Substitutions in a minibinder against an RCK C-terminal domain-containing protein

Our target is an RCK C-terminal domain-containing protein from Actinoplanes.

Here is the target sequence: MTWLEFALLHADEPCTVRVQTPGSGTVPVGPCVIAHRETGTTVLCPPDTEAPPGTRIILPAGETVEVVGAHHLDPAGTRLPEHRQFDVVR

And here is the starting minibinder: MEKKIIKGISYVDGKKTYIIFELDGNKLSLYHRDSKGNERLKGDFDLPSEENATKLFYETIKWVIENQPVEFDIKKEDKEVLEKLKKQ

Co-folded model of the target and the binder:
Amino acid sequence: MTWLEFALLHADEPCTVRVQTPGSGTVPVGPCVIAHRETGTTVLCPPDTEAPPGTRIILPAGETVEVVGAHHLDPAGTRLPEHRQFDVVR
Amino acid sequence: MEKKIIKGISYVDGKKTYIIFELDGNKLSLYHRDSKGNERLKGDFDLPSEENATKLFYETIKWVIENQPVEFDIKKEDKEVLEKLKKQ
Repeated sequence: MTWLEFALLHADEPCTVRVQTPGSGTVPVGPCVIAHRETGTTVLCPPDTEAPPGTRIILPAGETVEVVGAHHLDPAGTRLPEHRQFDVVR
Repeated sequence: MEKKIIKGISYVDGKKTYIIFELDGNKLSLYHRDSKGNERLKGDFDLPSEENATKLFYETIKWVIENQPVEFDIKKEDKEVLEKLKKQ
């Protein structure tokens, strides 16, 4: 299945975030899942999301966070969706 | 709740790779471990409930058993769950 299908069918509170672009603007990215894990906050995003470390993300409540880790996850050989996740700090 | 781990083995060009599914409450994780011990995270999903995560965990493993050349070491209790599952 696609990330879109997974997020709409299975995710808890899918949302849209705004991701800083090169230059001075932001773009909306969704559906995303904000996961509060023991290791910190992680934002799960569509597989084509570009947010290298240092990129700022504006969460739905208006809080701005900074990407400190970016990971592309591809569970090929299963039916789980390809996606990206970004470890962020406030 | 106690973590549940189900491991499979896949051979590509004679090289062993472990296919590892982990269920931890509402979190479903998938990673690979190669013959040199290198681990790579392949999926990491937070689901709305433990029930939803448990269902997806077993449904995904059932699909892999049926469609991929992966050999799982599955305990009796897990086999019973897998046998009861039906896709919709």

Every structure and outcome we discuss is a computational prediction, and none comes from a laboratory measurement.

We begin with W63L, in the binder's first helix, and the modelled interaction gets much weaker. In the starting design, the tryptophan lies against T78 and R79, in a loop of the target. With leucine, the binder can no longer be placed reliably on the target. Leucine is still hydrophobic, but it probably cannot cover this loop as the broad, flat indole ring does.

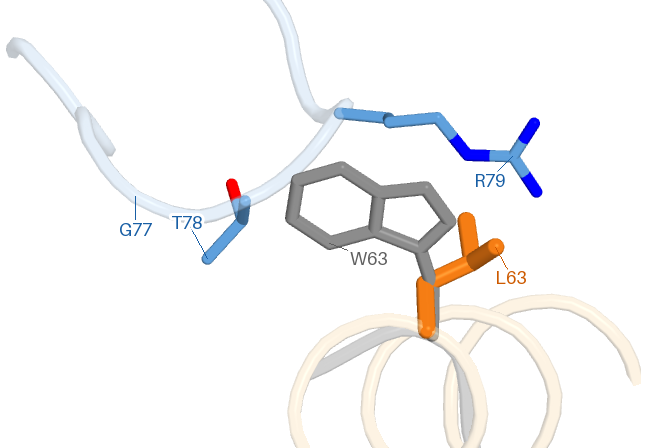
W63L is overlaid on the earlier pose, with the old side chain in gray, the new one in orange, and target G77, T78 and R79 in blue. Here and below, any dashes link polar atoms that lie close in one sampled model; only those that persist from model to model count as bonds in the text.

Next is P48E, in the loop after the binder's fourth strand. It is predicted to be severely damaging. The proline rests against target H10, A11 and D12, whereas the glutamate mutant has no dependable binding position. One plausible reason is that we have brought a negative charge close to another, on target D12.

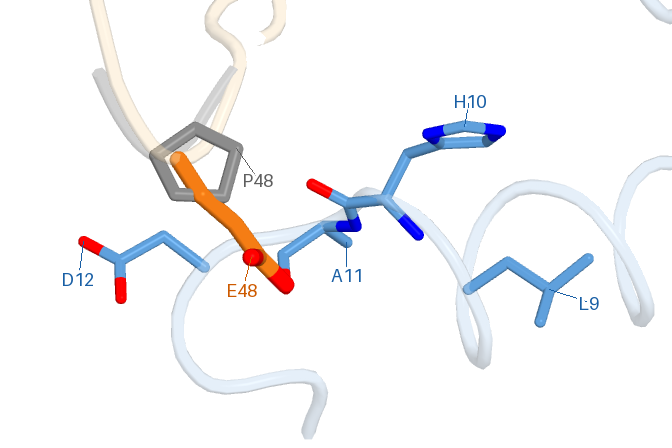
P48E is overlaid on the earlier pose, beside target L9, H10, A11 and D12.

V64L, back in the first helix, is inferior to the starting design by the score. The valine touches target T78, and with leucine the arrangement of the complex becomes uncertain. Both side chains are nonpolar, so the difficulty may be shape, with the longer leucine fitting poorly where valine sits.

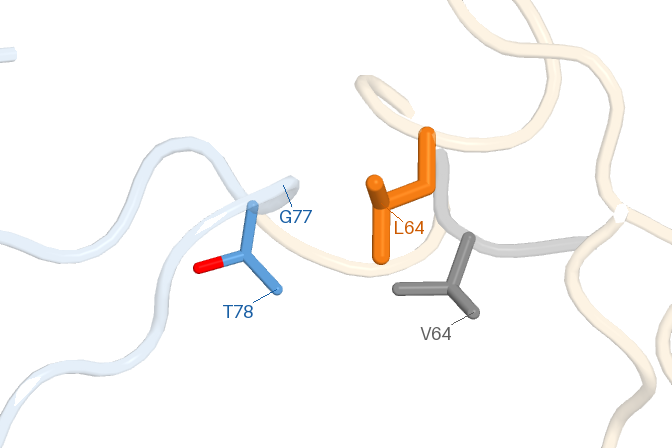
V64L is shown with target G77 and T78.

With W63T, in the same helix, the modelled interaction becomes far weaker. We give up the ring that covers target T78 and R79, and no convincing complex emerges. A nonpolar replacement and a small polar one have now both fared badly, which suggests that tryptophan's size and shape matter here.

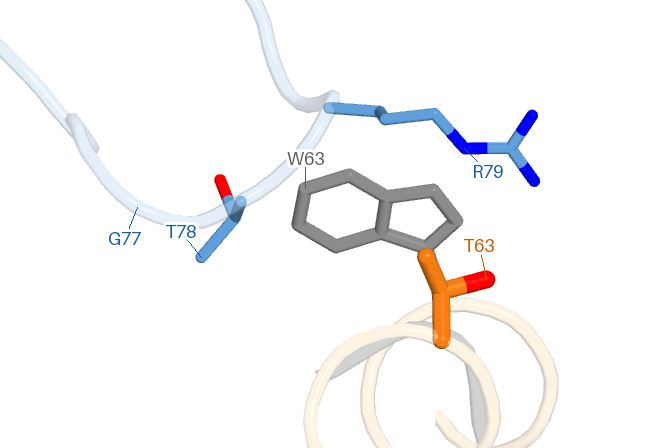
W63T is superimposed on the earlier pose, near target G77, T78 and R79.

Now consider F21N, on the binder's second strand, which is predicted to be highly damaging. The phenylalanine only grazes target T78, yet the asparagine mutant has no well-defined place on the target. So slight a contact does not explain the loss. Perhaps the ring supports the binder's own fold in a way that a small polar amide cannot.

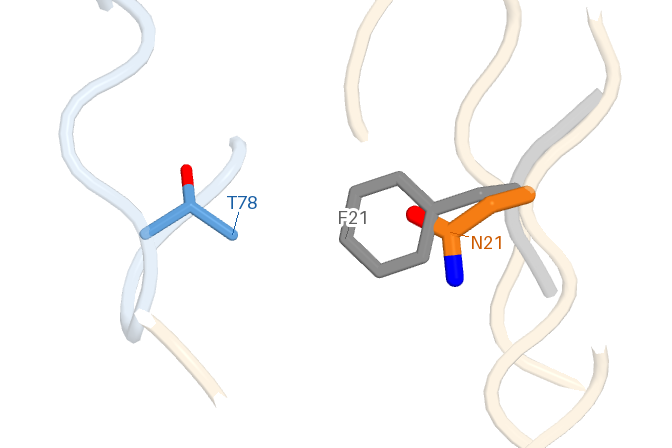
F21N is overlaid on the earlier pose, next to target T78.

F45L takes us to the fourth strand, and by the score it is far inferior to the starting design. This phenylalanine reaches W3 and F6 in a target helix, along with target L80, P81 and H83. Leucine leaves the docking unresolved. A site lined with so many rings probably favors an aromatic partner large enough to fill it.

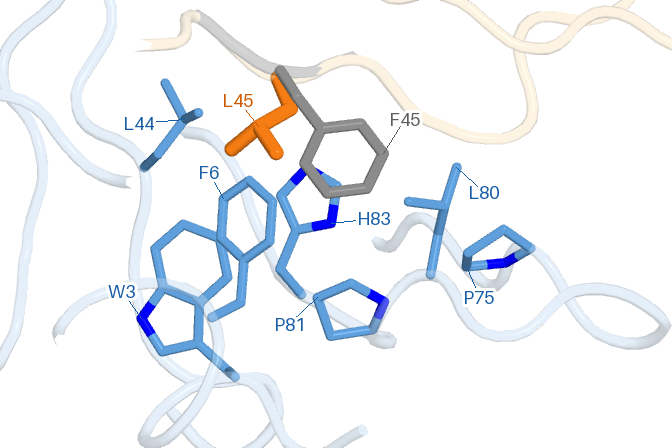
F45L is laid onto the earlier pose, among target W3, F6, L80, P81 and H83.

When we make L47E, in the loop just beyond that strand, the modelled interaction weakens sharply. The leucine nestles against target F6 and H10, while glutamate yields no trustworthy placement. Holding a carboxylate against a phenyl ring would mean shedding water for little return, which may account for the result.

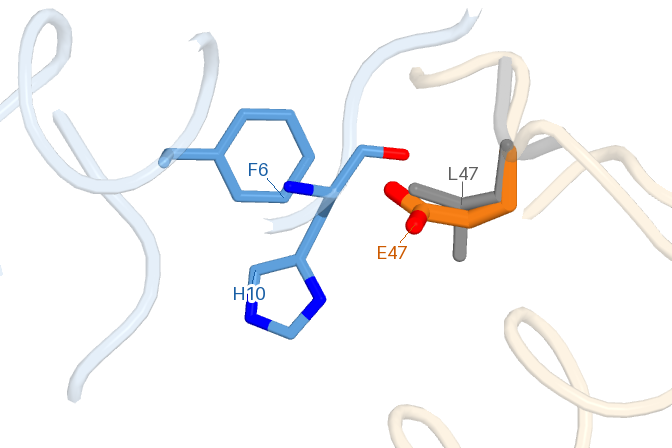
L47E is overlaid on the earlier pose, facing target F6 and H10.

K42R, on the fourth strand, is predicted to be tolerated, with essentially no change. The lysine lies against target D74, and their backbones share a hydrogen bond. Arginine preserves these contacts as well as the positive charge, and its larger head group seems to add nothing. We keep the lysine.

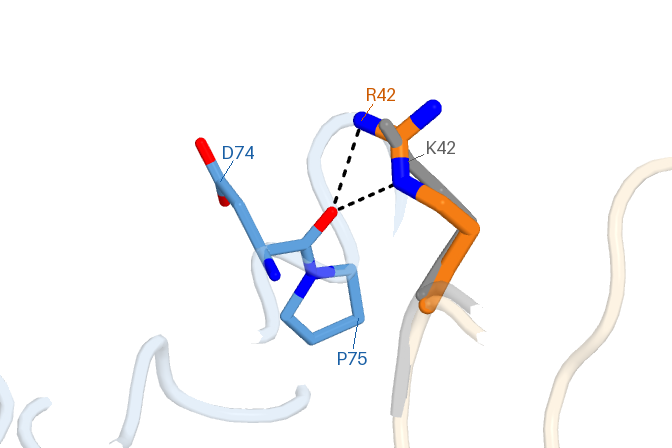
K42R appears alongside target D74 and P75.

At the same position, K42L comes out about level by the score. The backbone hydrogen bond to target D74 survives, while the side chain now leans on target P75. Nearby, binder L30 trades target P75 for T78 and L80, and binder L28 loses touch with target L80. Since lysine, arginine and leucine perform alike, the backbone probably matters more here than the charge. The starting design remains the best design so far.

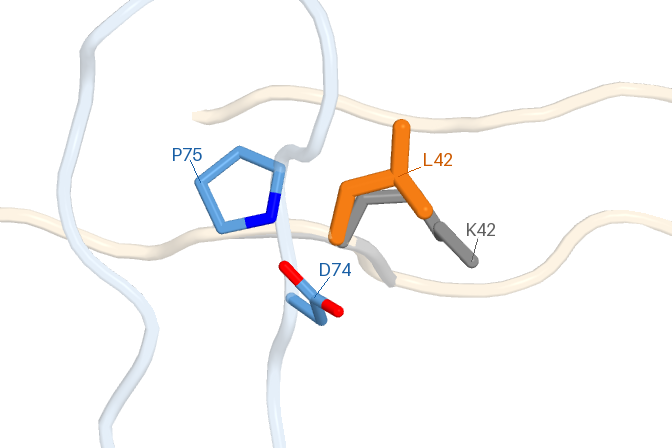
K42L is shown beside target D74 and P75.

With P48K, in the binder's loop, the modelled interaction gets stronger. Where proline simply rests on target H10, A11 and D12, lysine donates a hydrogen bond to the backbone of target L9. It also stays against target H10 and forms a backbone hydrogen bond with it. Elsewhere, the backbones of binder D46 and target D12 pair up, and binder N52 gains a hydrogen bond to target H10.

Removing proline frees a backbone NH and relaxes the chain's geometry, but glutamate would do that too, and it fares badly. The advantage therefore seems to depend on lysine's positive side chain, which suits a backbone carbonyl and the nearby acidic D12 of the target. We carry P48K forward.

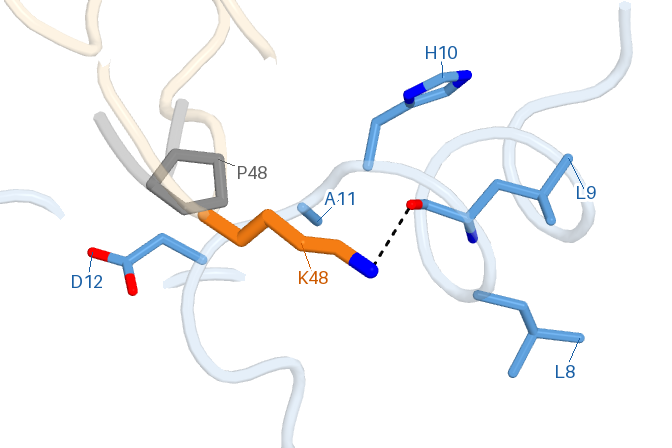
P48K is shown with target L8, L9, H10, A11 and D12.

Next door, L47K is predicted to be very damaging to the best design so far. Without the leucine against target F6 and H10, the binder again has no reliable position. Both charges have now failed here, so the likely requirement is a nonpolar surface, even though the neighboring position welcomes lysine.

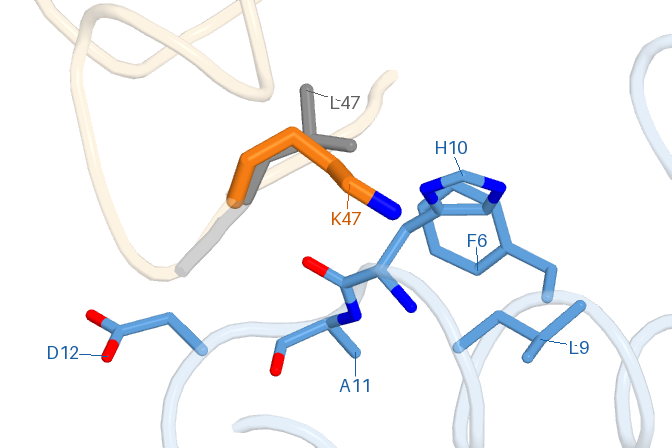
L47K is superimposed on the earlier pose, near target F6, L9, H10, A11 and D12.

D46V, on the fourth strand, is far superior by the score. The aspartate forms a salt bridge with target R37. Valine gives that up, keeps the backbone hydrogen bond to target D12, and settles against target V33. Meanwhile, binder D44 gains a contact with target L44 and a hydrogen bond to target Q85, and binder L28 loses its contact with target L80.

How might we account for that? Valine favors a strand conformation and offers a nonpolar partner for target V33, whereas a salt bridge must repay the cost of taking charges out of water. Target R37 also still has binder D44 to pair with. Any of these could contribute, and we keep D46V together with P48K.

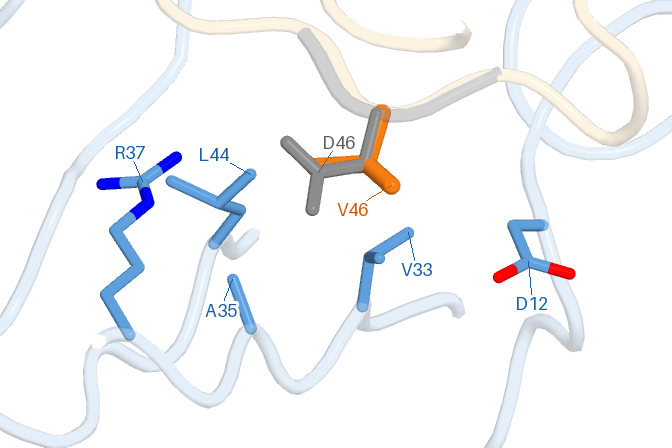
D46V appears among target D12, V33, A35, R37 and L44.

One residue earlier, F45V makes the modelled interaction much weaker. We remove the ring that sits among target W3, F6, L80, P81 and H83, and the complex loses its clear arrangement. Valine is smaller even than leucine, and both results fit the idea that this site needs a large aromatic group.

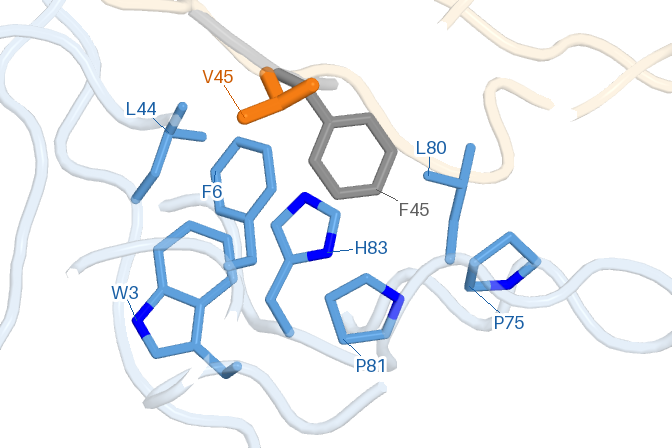
F45V is laid onto the earlier pose, among target W3, F6, L80, P81 and H83.

On the binder's third strand, K27E is predicted to be advantageous. In the best design so far, the lysine makes no consistent contact with the target, although in the starting design it lies close to the like charge of target R37. Glutamate forms a salt bridge with that arginine, which probably explains the gain. Notice that an acid near target R37 helps from position 27, although valine is preferred at 46, so placement appears to matter as well as charge. K27E joins the substitutions we keep.

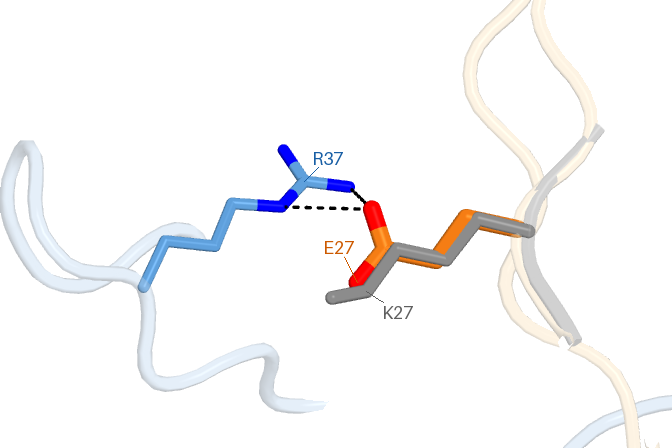
K27E is shown with target R37.

Q68R, in the loop after the first helix, leaves the modelled interaction about as strong as before. Glutamine lies against target G77, and arginine does the same. The added charge finds no new partner, so we stay with glutamine.

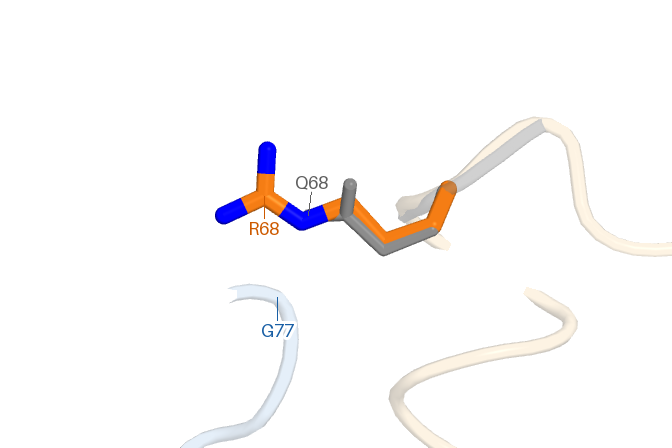
Q68R appears next to target G77.

Q68L, at the same position, is far inferior by the score. In place of the complex with glutamine against target G77, we have no credible docked structure. That contact alone does not explain so large an effect. Since glutamine and arginine are both acceptable, this position may need a long side chain with a polar end.

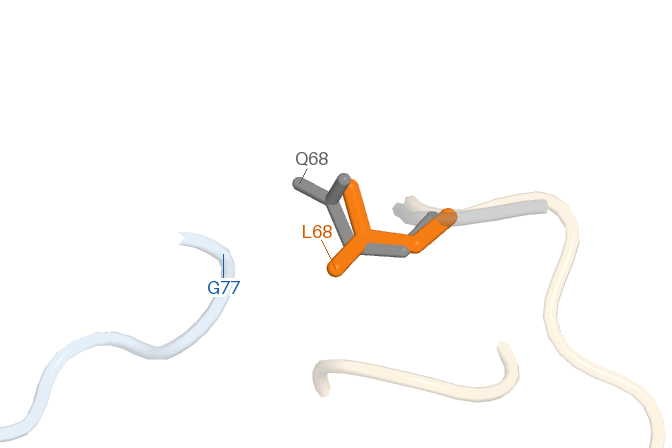
Q68L is overlaid on the earlier pose, beside target G77.

L47I, in the loop after the fourth strand, is predicted to be tolerated, with no clear gain or loss. Isoleucine meets target F6 and H10 just as leucine does. In the binder's helix, L56 picks up a contact with target H10, and T60 loses one with target T78. This fits a need for hydrophobic bulk at position 47, with some freedom in its branching. Leucine stays.

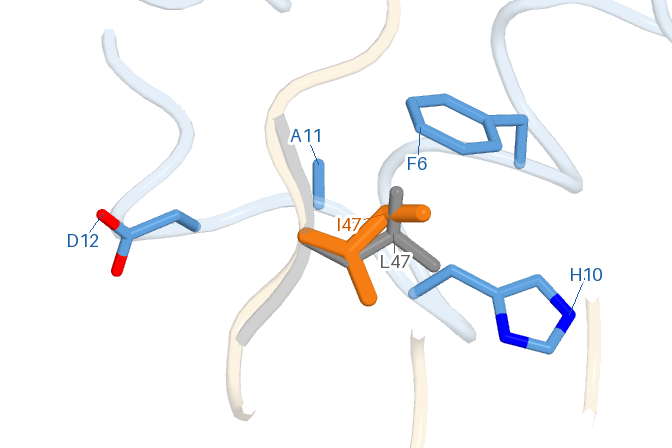
L47I is shown with target F6, H10, A11 and D12.

The best design overall therefore carries K27E, D46V and P48K. By the score it is far superior to the starting design, and its interface is predicted with confidence.

Here is its sequence: MEKKIIKGISYVDGKKTYIIFELDGNELSLYHRDSKGNERLKGDFVLKSEENATKLFYETIKWVIENQPVEFDIKKEDKEVLEKLKKQ

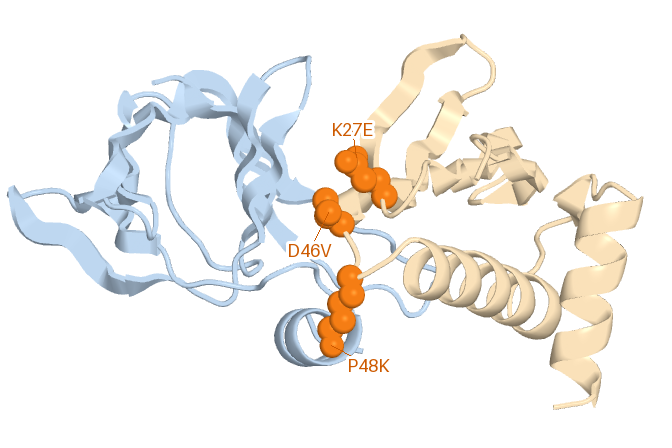
The whole final complex shows the target in pale blue and the binder in pale orange, with the side chains from K27E, D46V and P48K as orange spheres.

So what does this target want from a binder? The predictions favor a hydrophobic center, with phenylalanine at binder position 45 among target W3, F6, L80, P81 and H83. Beside it, they favor valine at 46 against target V33, and leucine or isoleucine at 47 against target F6 and H10. Along the target loop around T78, they favor keeping the binder's large W63, compact V64 and aromatic F21, though F21 may act mainly through the fold.

Around these, the predictions favor well-placed polar groups. Binder E27 and D44 pair with target R37, lysine at 48 reaches the target backbone at L9 and H10, and glutamine or arginine at 68 lies by target G77. Binder position 42 bonds to target D74 through its backbone and accepts lysine, arginine or leucine. The changes to avoid, by these predictions, are smaller side chains at binder positions 45 and 63, asparagine at 21, either charge at 47, glutamate at 48, and leucine at 64 or 68.